Client: The target is the DUF4829 domain-containing protein from an unclassified Allobranchiibius.
Target sequence: MTLAAGAGYFVPLHVPHKTVALPVTTASPTDVLNTYVRAINDRDYSTANALLLGGTGLENHGWFDAPSIKHLKVTHVTGPYSGARDPTSSVTDYKQVVEVDTEAHFDHWPGGNDGQKMWSYYLARNANTQPWRVVAQGQA
Starting binder sequence: MSEAERAKEEFKRLAKSGDIEELARWARENPEAFARALRELYPDRQDARENLTALIRAFAAARDPEERELLRDRLQRLIRFLDRN

Here is the predicted structure of the unmutated complex.
């Protein structure tokens, strides 16, 4: 949105963000997911994108089109399981995968996925000493 | 009853039963009826139709019991979500 207050100047349209701390290395898959979602909602895309291992991250958005994930509720957690056992989620190269199923209300989400959705997140790692990271996600 | 109505009712019966094996077998043996049922049940939800189709096909093709259980559980959860939304 361009400010039209008659001030005679142009103000760039940016959504202010808050800094969200990265999770500790030992954080659970659901703790990592909650941090990822908080980072998106707080417009800290540096943190949100650092929690991804694949896919295209989010970039800064204007005031009226910034993506948000509201009222996120974890409805089921599956795993850990070997990614080689999952033919449908693009996780075959990971030794440990956790599927976190959620329901949430999406606003301004890329690809036109606004509204109440079931959204699944796949967190993965290849050793117990590695942090969990989001490697895939999507509407179920 | 029309073919579309029969297909829709058969999908609903199988989904309500929870017998994912029978649902997948029916969909494989009756691919046109399966596709028609999804379009009748979920006309405005193309992503749901595509996801249901992909999961049912993956379940039918999976040989490993652990892969089949993963896919069965995922499919059941998607069906329950769609039923209440």
């Amino acid at each position: 949105m361009t400010l039209a207050a008659g001030a005679g100047y142009f103000v760039p349209l940016h959504v202010p963000h808050k800094t969200v701390a990265l999770p500790v290395t030992t954080a659970s898959p659901t703790d990592v997911l909650n941090t990822y979602v908080r980072a998106i909602n707080d417009r800290d895309y540096s943190t949100a994108n650092a929690l991804l291992l694949g896919g295209t991250g989010l970039e800064n958005h204007g005031w009226f089109d910034a993506p948000s994930i509201k009222h996120l509720k974890v409805t089921h957690v599956t795993g850990p399981y070997s990614g080689a056992r999952d033919p449908t989620s693009s996780v075959t190269d990971y030794k440990q995968v956790v599927e976190v199923d959620t329901e949430a209300h999406f606003d301004h989400w890329p690809g036109g996925n606004d509204g109440q959705k079931m959204w699944s997140y796949y967190l993965a790692r290849n050793a117990n000493t590695q942090p969990w990271r989001v490697v895939a996600q999507g509407q179920a | 009853m029309s073919e579309a109505e029969r297909a829709k009712e058969e999908f609903k019966r199988l989904a309500k039963s929870g017998d994912i094996e029978e649902l997948a077998r029916w969909a494989r043996e009756n691919p046109e009826a399966f596709a028609r049922a999804l379009r009748e049940l979920y006309p405005d939800r193309q992503d749901a139709r595509e996801n249901l189709t992909a999961l049912i096909r993956a379940f039918a093709a999976a040989r490993d019991p652990e892969e089949r259980e993963l896919l069965r559980d995922r499919l059941q959860r998607l069906i329950r979500f769609l039923d209440r939304n």
Every structure and every binding outcome discussed here is computed, not measured in an experiment.

Client: The first mutant carries two substitutions on binder helix 5, leucine 70 to methionine and phenylalanine 81 to glutamate. How does it compare with the starting design, the current lead?

Consultant: It is expected to be a far weaker binder, so the lead stands. In the lead, binder Leu70 rests against target Tyr81 and Asp86, and binder Phe81 against target Glu103, Lys117 and Met118. The mutant has no reliable modelled pose, so its new contacts can't be read. Placing a negative charge near target Glu103 probably hurts, but the pair can't be separated.

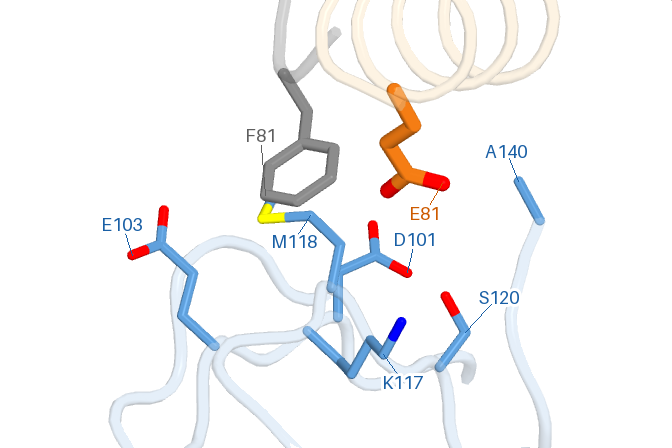
Phenylalanine 81 to glutamate, with the old side chain gray, the new one orange and target residues including Glu103, Lys117 and Met118 blue. In every panel, a dashed line is a polar contact in that particular model; some don't hold up in repeat predictions, and the text doesn't count them.

Client: What about arginine 77 to histidine, also on helix 5?

Consultant: Predicted binding is greatly reduced, and the substitution is dropped. Binder Arg77 hydrogen-bonds to target His76 and Thr78, lies against His76, and forms salt bridges with target Glu99 and Asp101. With histidine, the model settles on no dependable pose. Histidine is smaller and mostly uncharged at neutral pH, so it likely can't satisfy two acids as arginine does.

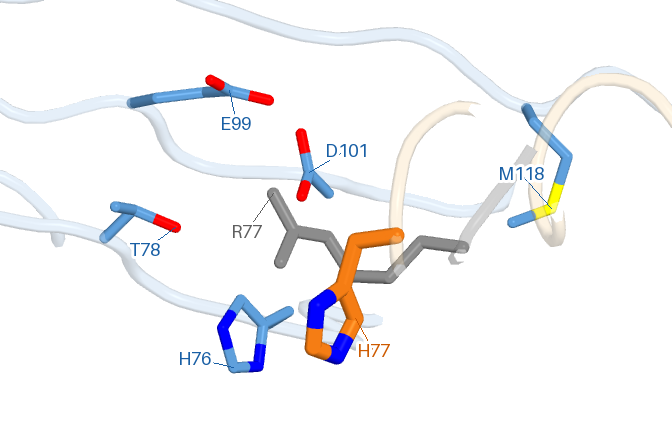
Arginine 77 to histidine, shown with target His76, Thr78, Glu99, Asp101 and Met118.

Client: The next mutant combines asparagine 51 to glycine on helix 4 with phenylalanine 81 to tryptophan. Does it change the ranking?

Consultant: Yes, predicted binding is improved, and both substitutions are carried forward. Binder Asn51 gives up a hydrogen bond to the backbone of target Gln139, and Gly51 keeps only a marginal touch on Ala140. Trp81 meets the same target residues as Phe81 did: Glu103, Lys117 and Met118. Tryptophan's larger aromatic surface may help there, though neither substitution is tested alone.

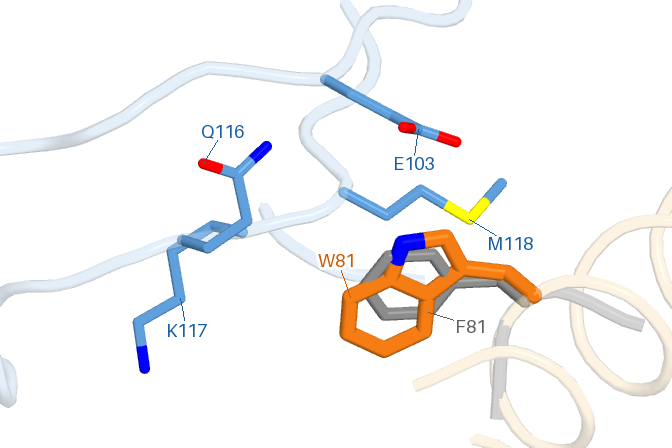
Phenylalanine 81 to tryptophan, shown with target Glu103, Gln116, Lys117 and Met118.

Client: Now take glutamate 67 to valine together with tryptophan 81 back to phenylalanine.

Consultant: This mutant is expected to be a weaker binder, and the current lead keeps Glu67 and Trp81. Both new side chains touch the same target residues as before: Arg85 and Pro87 for position 67, and Glu103, Lys117 and Met118 for position 81. What disappears is a salt bridge from binder Asp64 to target Arg85. Valine also removes a negative charge beside that arginine, which may contribute, but the two effects remain tangled.

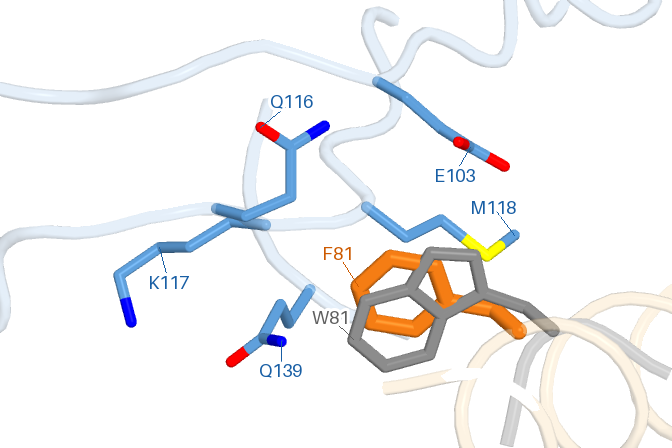
Tryptophan 81 to phenylalanine, shown with target Glu103, Gln116, Lys117, Met118 and Gln139.

Client: Alanine 54 sits on helix 4 without a steady target contact. What does lysine do there?

Consultant: It is expected to enhance affinity, and alanine 54 to lysine joins the current lead. Lys54 now lies against target Thr88, as does neighbouring binder Leu55, while binder Asp47 loses its hydrogen bond to target Gln139. The likely gain is reach: a long side chain makes contact where alanine is too short.

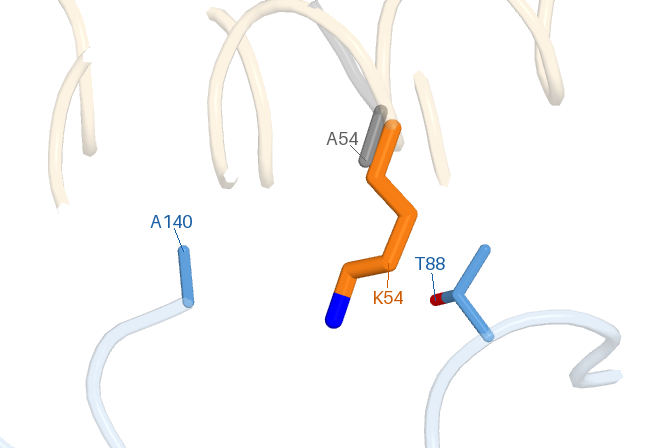
Alanine 54 to lysine, shown with target Thr88 and Ala140.

Client: Does a second lysine, alanine 48 to lysine, act the same way?

Consultant: No, predicted binding is reduced, and Ala48 stays. Yet Lys48 gains a hydrogen bond to target Gln139, which alanine only grazes. Binder Asp47 also bonds to Gln139, and Lys54 to the backbone of Thr88. These contacts don't explain the loss; extra hydrogen bonds are no guarantee of a better prediction.

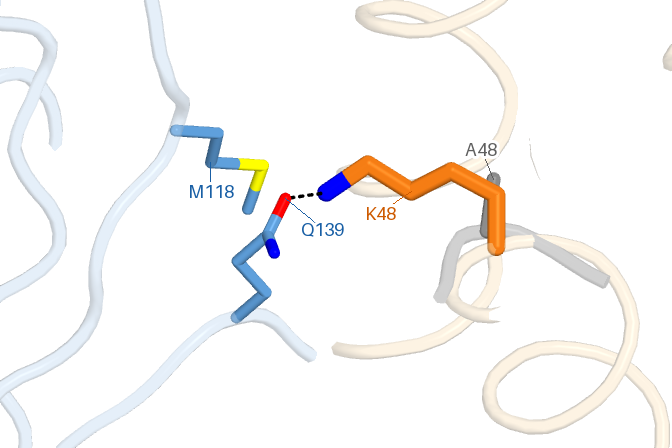
Alanine 48 to lysine, shown with target Met118 and Gln139.

Client: The next mutant pairs leucine 55 to threonine with leucine 70 to tyrosine. Where does that land?

Consultant: It is expected to hurt badly, so neither substitution is kept. In the lead, Leu55 touches target Thr88, and Leu70 fits against target Tyr81 and Asp86. The mutant yields no trustworthy pose. Tyrosine's extra bulk could be a problem at position 70, but the paired threonine prevents a firm assignment.

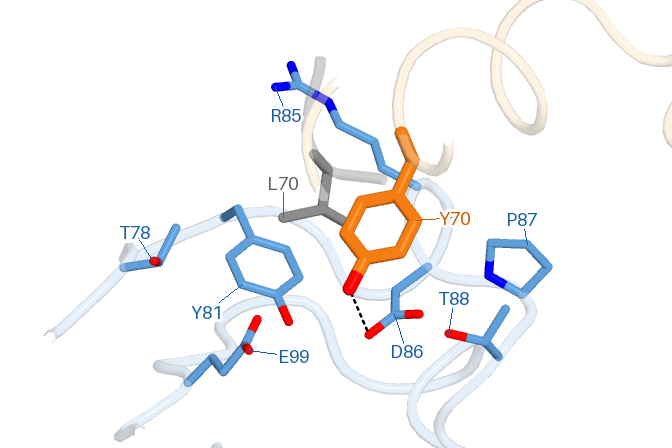
Leucine 70 to tyrosine, shown with target residues including Tyr81, Arg85, Asp86 and Pro87.

Client: And leucine 55 to asparagine with isoleucine 56 to valine, both on helix 4?

Consultant: Predicted binding is essentially unchanged, and the lead stays as it is. Asn55 keeps contact with target Thr88 and adds hydrogen bonds to Thr88 and to the backbone of Ala140. Position 56 has no steady target contact before or after. Asparagine's polarity suits these new bonds, but they bring no overall predicted gain.

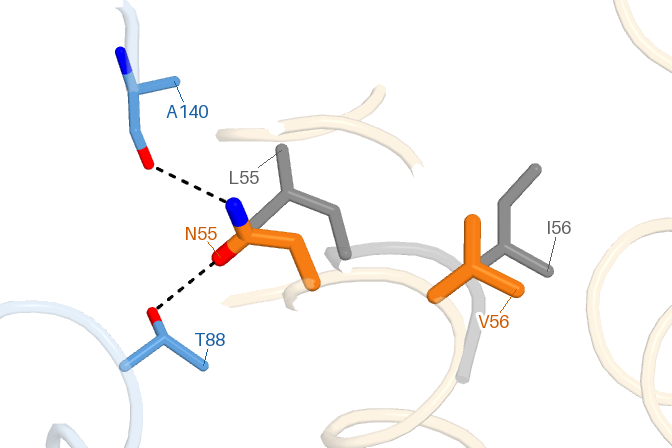
Leucine 55 to asparagine and isoleucine 56 to valine, shown with target Thr88 and Ala140.

Client: Consider glutamate 67 to aspartate plus arginine 77 to leucine.

Consultant: The mutant is expected to be a much weaker binder and is set aside. Glu67 lies against target Arg85, while Arg77 holds its bonds to His76 and Thr78 and its salt bridges to Glu99 and Asp101. No pose is dependable after the change. Leucine can't form those salt bridges, a probable cause, although the shorter acid at 67 may also matter.

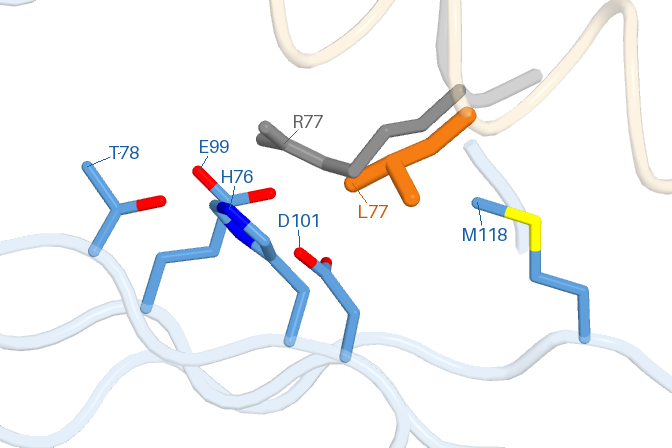
Arginine 77 to leucine, shown with target His76, Thr78, Glu99, Asp101 and Met118.

Client: What if aspartate 47, on helix 4, becomes glycine?

Consultant: Predicted binding stays about the same, and the current lead retains Asp47. That side chain only brushes target Lys117 and Gln139, and Gly47 still grazes Gln139. With so little contact at stake, a neutral result is unsurprising.

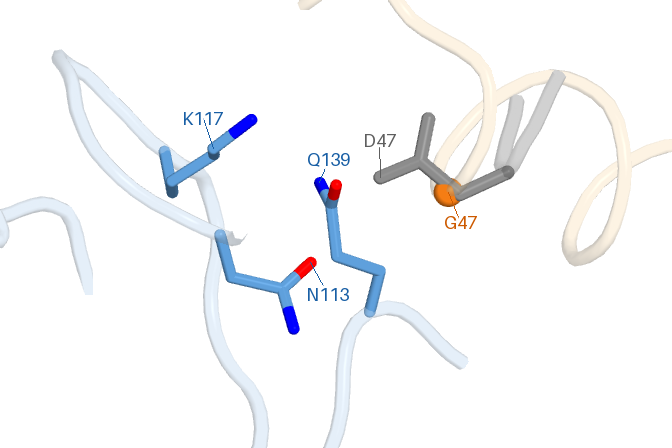
Aspartate 47 to glycine, shown with target Asn113, Lys117 and Gln139.

Client: Next come alanine 58 to phenylalanine and arginine 77 to glutamate.

Consultant: Together they are expected to reduce affinity sharply, and both are rejected. Ala58 has only a slight touch on target Thr88, whereas Arg77 pairs with Glu99 and Asp101. The mutant has no reliable pose. Glutamate would set negative charge against negative charge, so repulsion is a likely factor, though phenylalanine's added bulk isn't ruled out.

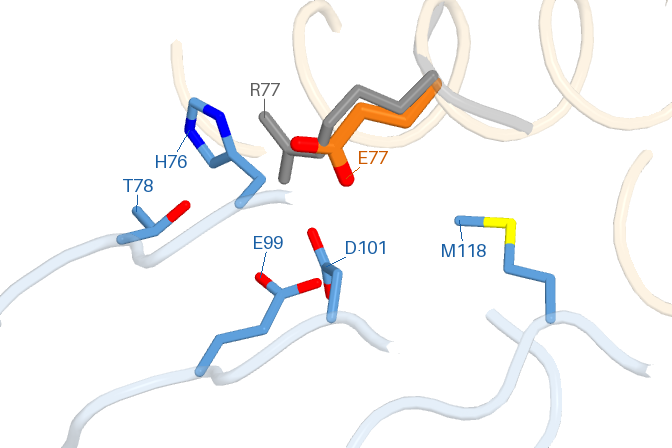
Arginine 77 to glutamate, laid onto the earlier design's pose, with target His76, Thr78, Glu99, Asp101 and Met118.

Client: Does keeping the positive charge work better? This mutant has arginine 77 to lysine, with leucine 71 to alanine.

Consultant: It is still expected to be a weaker binder, and the lead is unchanged. Lys77 keeps the salt bridge with target Asp101 but loses the one with Glu99 and the contacts with His76 and Thr78. Ala71 still meets Pro87 but no longer Thr88. Lysine preserves charge without replacing all of arginine's bonds; the smaller side chain at 71 may add to the loss.

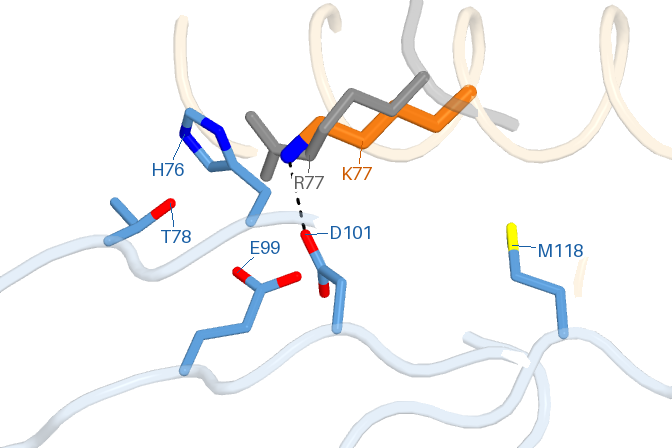
Arginine 77 to lysine, shown with target His76, Thr78, Glu99, Asp101 and Met118.

Client: Arginine 74 to lysine is a similar exchange, this time alone.

Consultant: Here predicted binding is greatly reduced, so Arg74 remains. Lys74 keeps salt bridges with target Asp86 and Glu99 and hydrogen bonds to Thr88 and Ser89, and gains one to Tyr122. It loses the bond to Tyr81, and binder Arg77 loses its bonds to His76 and Thr78. Charge alone seems insufficient, perhaps because lysine offers fewer hydrogen-bonding groups.

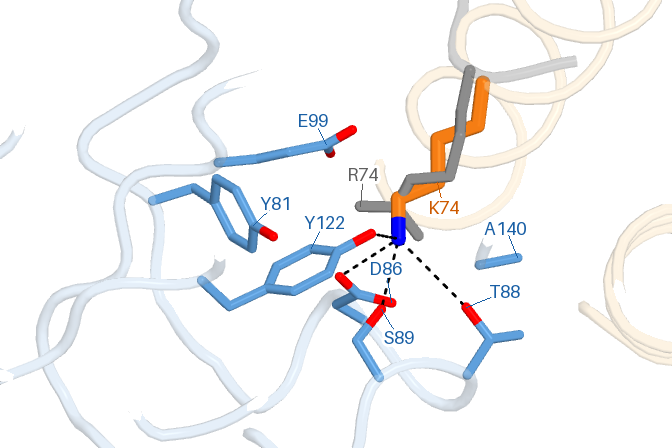
Arginine 74 to lysine, shown with target residues including Tyr81, Asp86, Thr88, Glu99 and Tyr122.

Client: Leucine 55 to asparagine returns, now with leucine 78 to alanine on helix 5. What happens?

Consultant: Predicted binding is improved, and both substitutions enter the current lead. Asn55 hydrogen-bonds to target Thr88, and Ala78 sits against target Met118 and Ala140, where Leu78 met only Ala140. Binder Asp47 reaches Trp119, and Arg74 gains contact with Glu99 and Ala140, though its bond to Ser89 and binder Arg84's salt bridge with Glu103 are lost. A smaller side chain at 78 may allow a closer fit, but its own contribution isn't isolated.

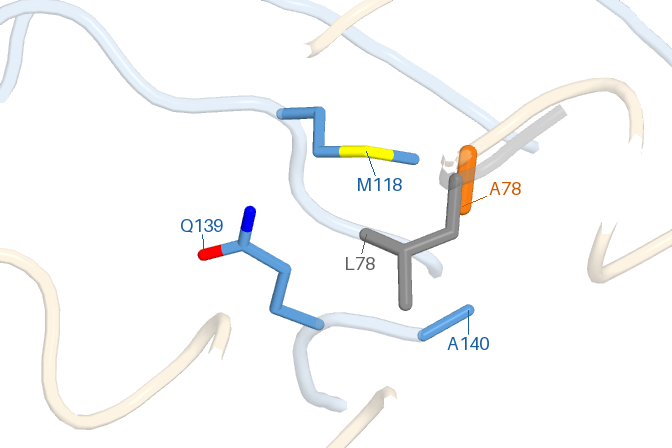
Leucine 78 to alanine, shown with target Met118, Gln139 and Ala140.

Client: Asp47 has more contacts in this lead. Does aspartate 47 to glycine matter now?

Consultant: Predicted binding is again roughly unchanged, and Asp47 stays. The substitution removes a hydrogen bond to target Asn113, a salt bridge with Lys117 and contact with Trp119, leaving a faint touch on Gln139. Asn55 gains a bond to the backbone of Ala140, and Arg74 one to Ser89. Those gains may offset the loss, but the contacts don't settle it.

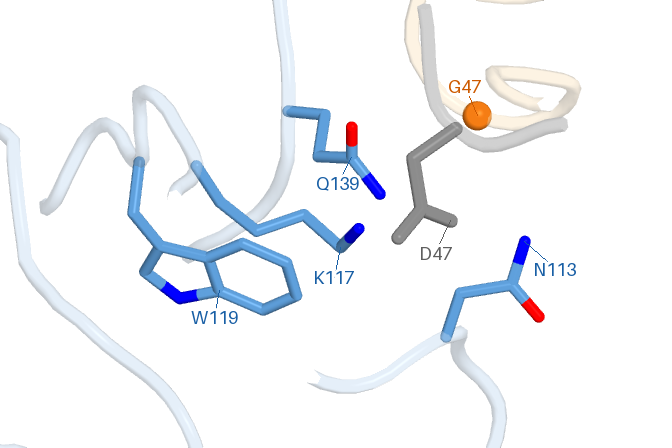
Aspartate 47 to glycine, shown with target Asn113, Lys117, Trp119 and Gln139.

Client: What about asparagine 55 to aspartate with arginine 74 to glycine?

Consultant: This mutant is expected to be a far weaker binder, and it is discarded. Asn55 bonds to target Thr88; Arg74 bonds to Thr88, pairs with Asp86 and Glu99, and touches Tyr122 and Ala140. No dependable pose survives. Glycine has no side chain to answer the two acids, a plausible main cause, but aspartate 55 may share the blame.

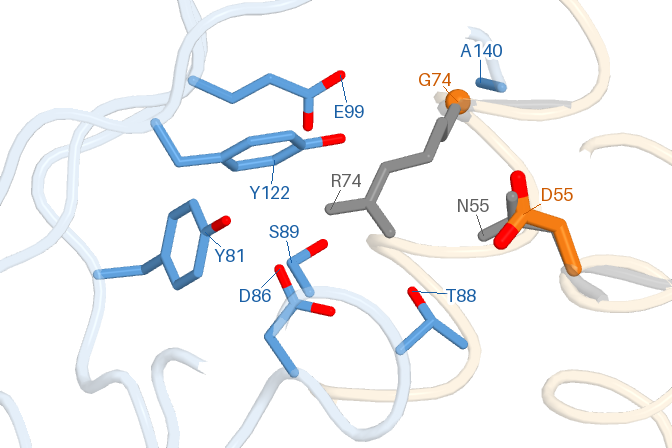
Arginine 74 to glycine and asparagine 55 to aspartate, laid onto the earlier design's pose, with target residues including Asp86, Thr88 and Glu99.

Client: And glycine 51 to glutamate with lysine 54 to glutamate?

Consultant: The pair is expected to hurt severely, so the current lead holds. Gly51 only skims target Gln139 and Ala140, while Lys54 lies against Thr88 and hydrogen-bonds to its backbone. The mutant has no reliable pose. Two added negative charges and the loss of lysine may both count, and the pair can't be divided.

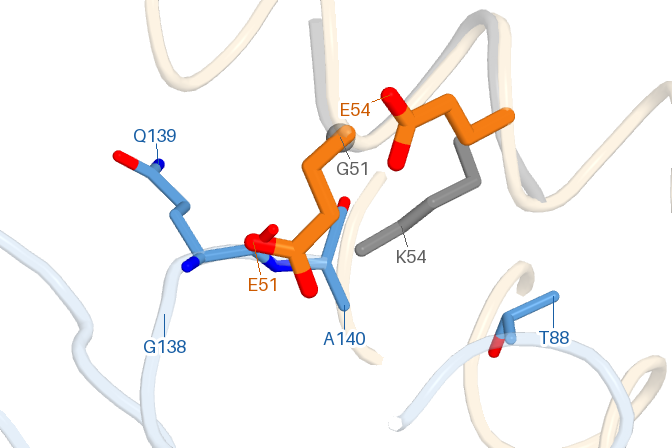
Glycine 51 to glutamate and lysine 54 to glutamate, laid onto the earlier design's pose, with target Thr88, Gly138, Gln139 and Ala140.

Client: Which design finishes as the overall best?

Consultant: It is the lead carrying glycine 51, lysine 54, asparagine 55, alanine 78 and tryptophan 81, and it is predicted to bind far better than the starting design.
Final binder sequence: MSEAERAKEEFKRLAKSGDIEELARWARENPEAFARALRELYPDRQDAREGLTKNIRAFAAARDPEERELLRDRLQRAIRWLDRN

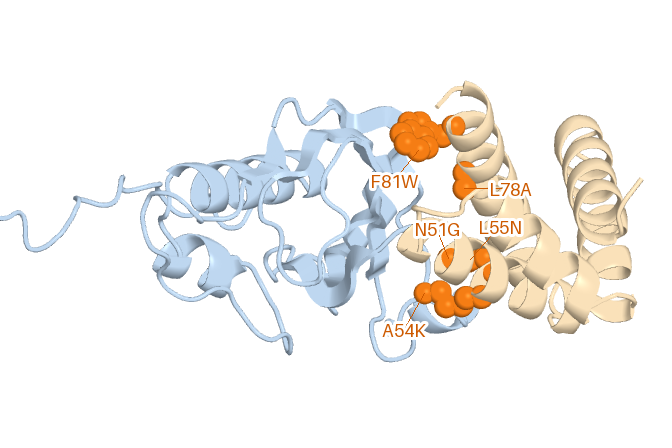
The whole final complex, with the target pale blue, the binder pale orange and the side chains that differ from the start as orange spheres.

Client: What does this target want from a binder?

Consultant: The predictions favor arginine at 74 and 77, facing target Asp86, Glu99 and Asp101. Lysine at 74 and histidine at 77 each hurt alone; the other replacements there also lose, but in pairs. Near target Arg85, acidic side chains at 66 and 67 look suitable, though 66 is never varied and 67 only in pairs.

Position 81 appears to want a broad aromatic side chain against Lys117 and Met118, with tryptophan favored over phenylalanine, and glutamate is best avoided; every test there is paired. Leucine at 70 and 71 is the safer choice, with the same doubt. On helix 4, lysine at 54 helps by itself, but lysine at 48 does not. Asparagine at 55 is tolerated and, alongside alanine 78, accompanies a gain. Position 47 accepts glycine, so its contacts seem dispensable. Above all, the predictions favor matching charge and shape over simply counting hydrogen bonds.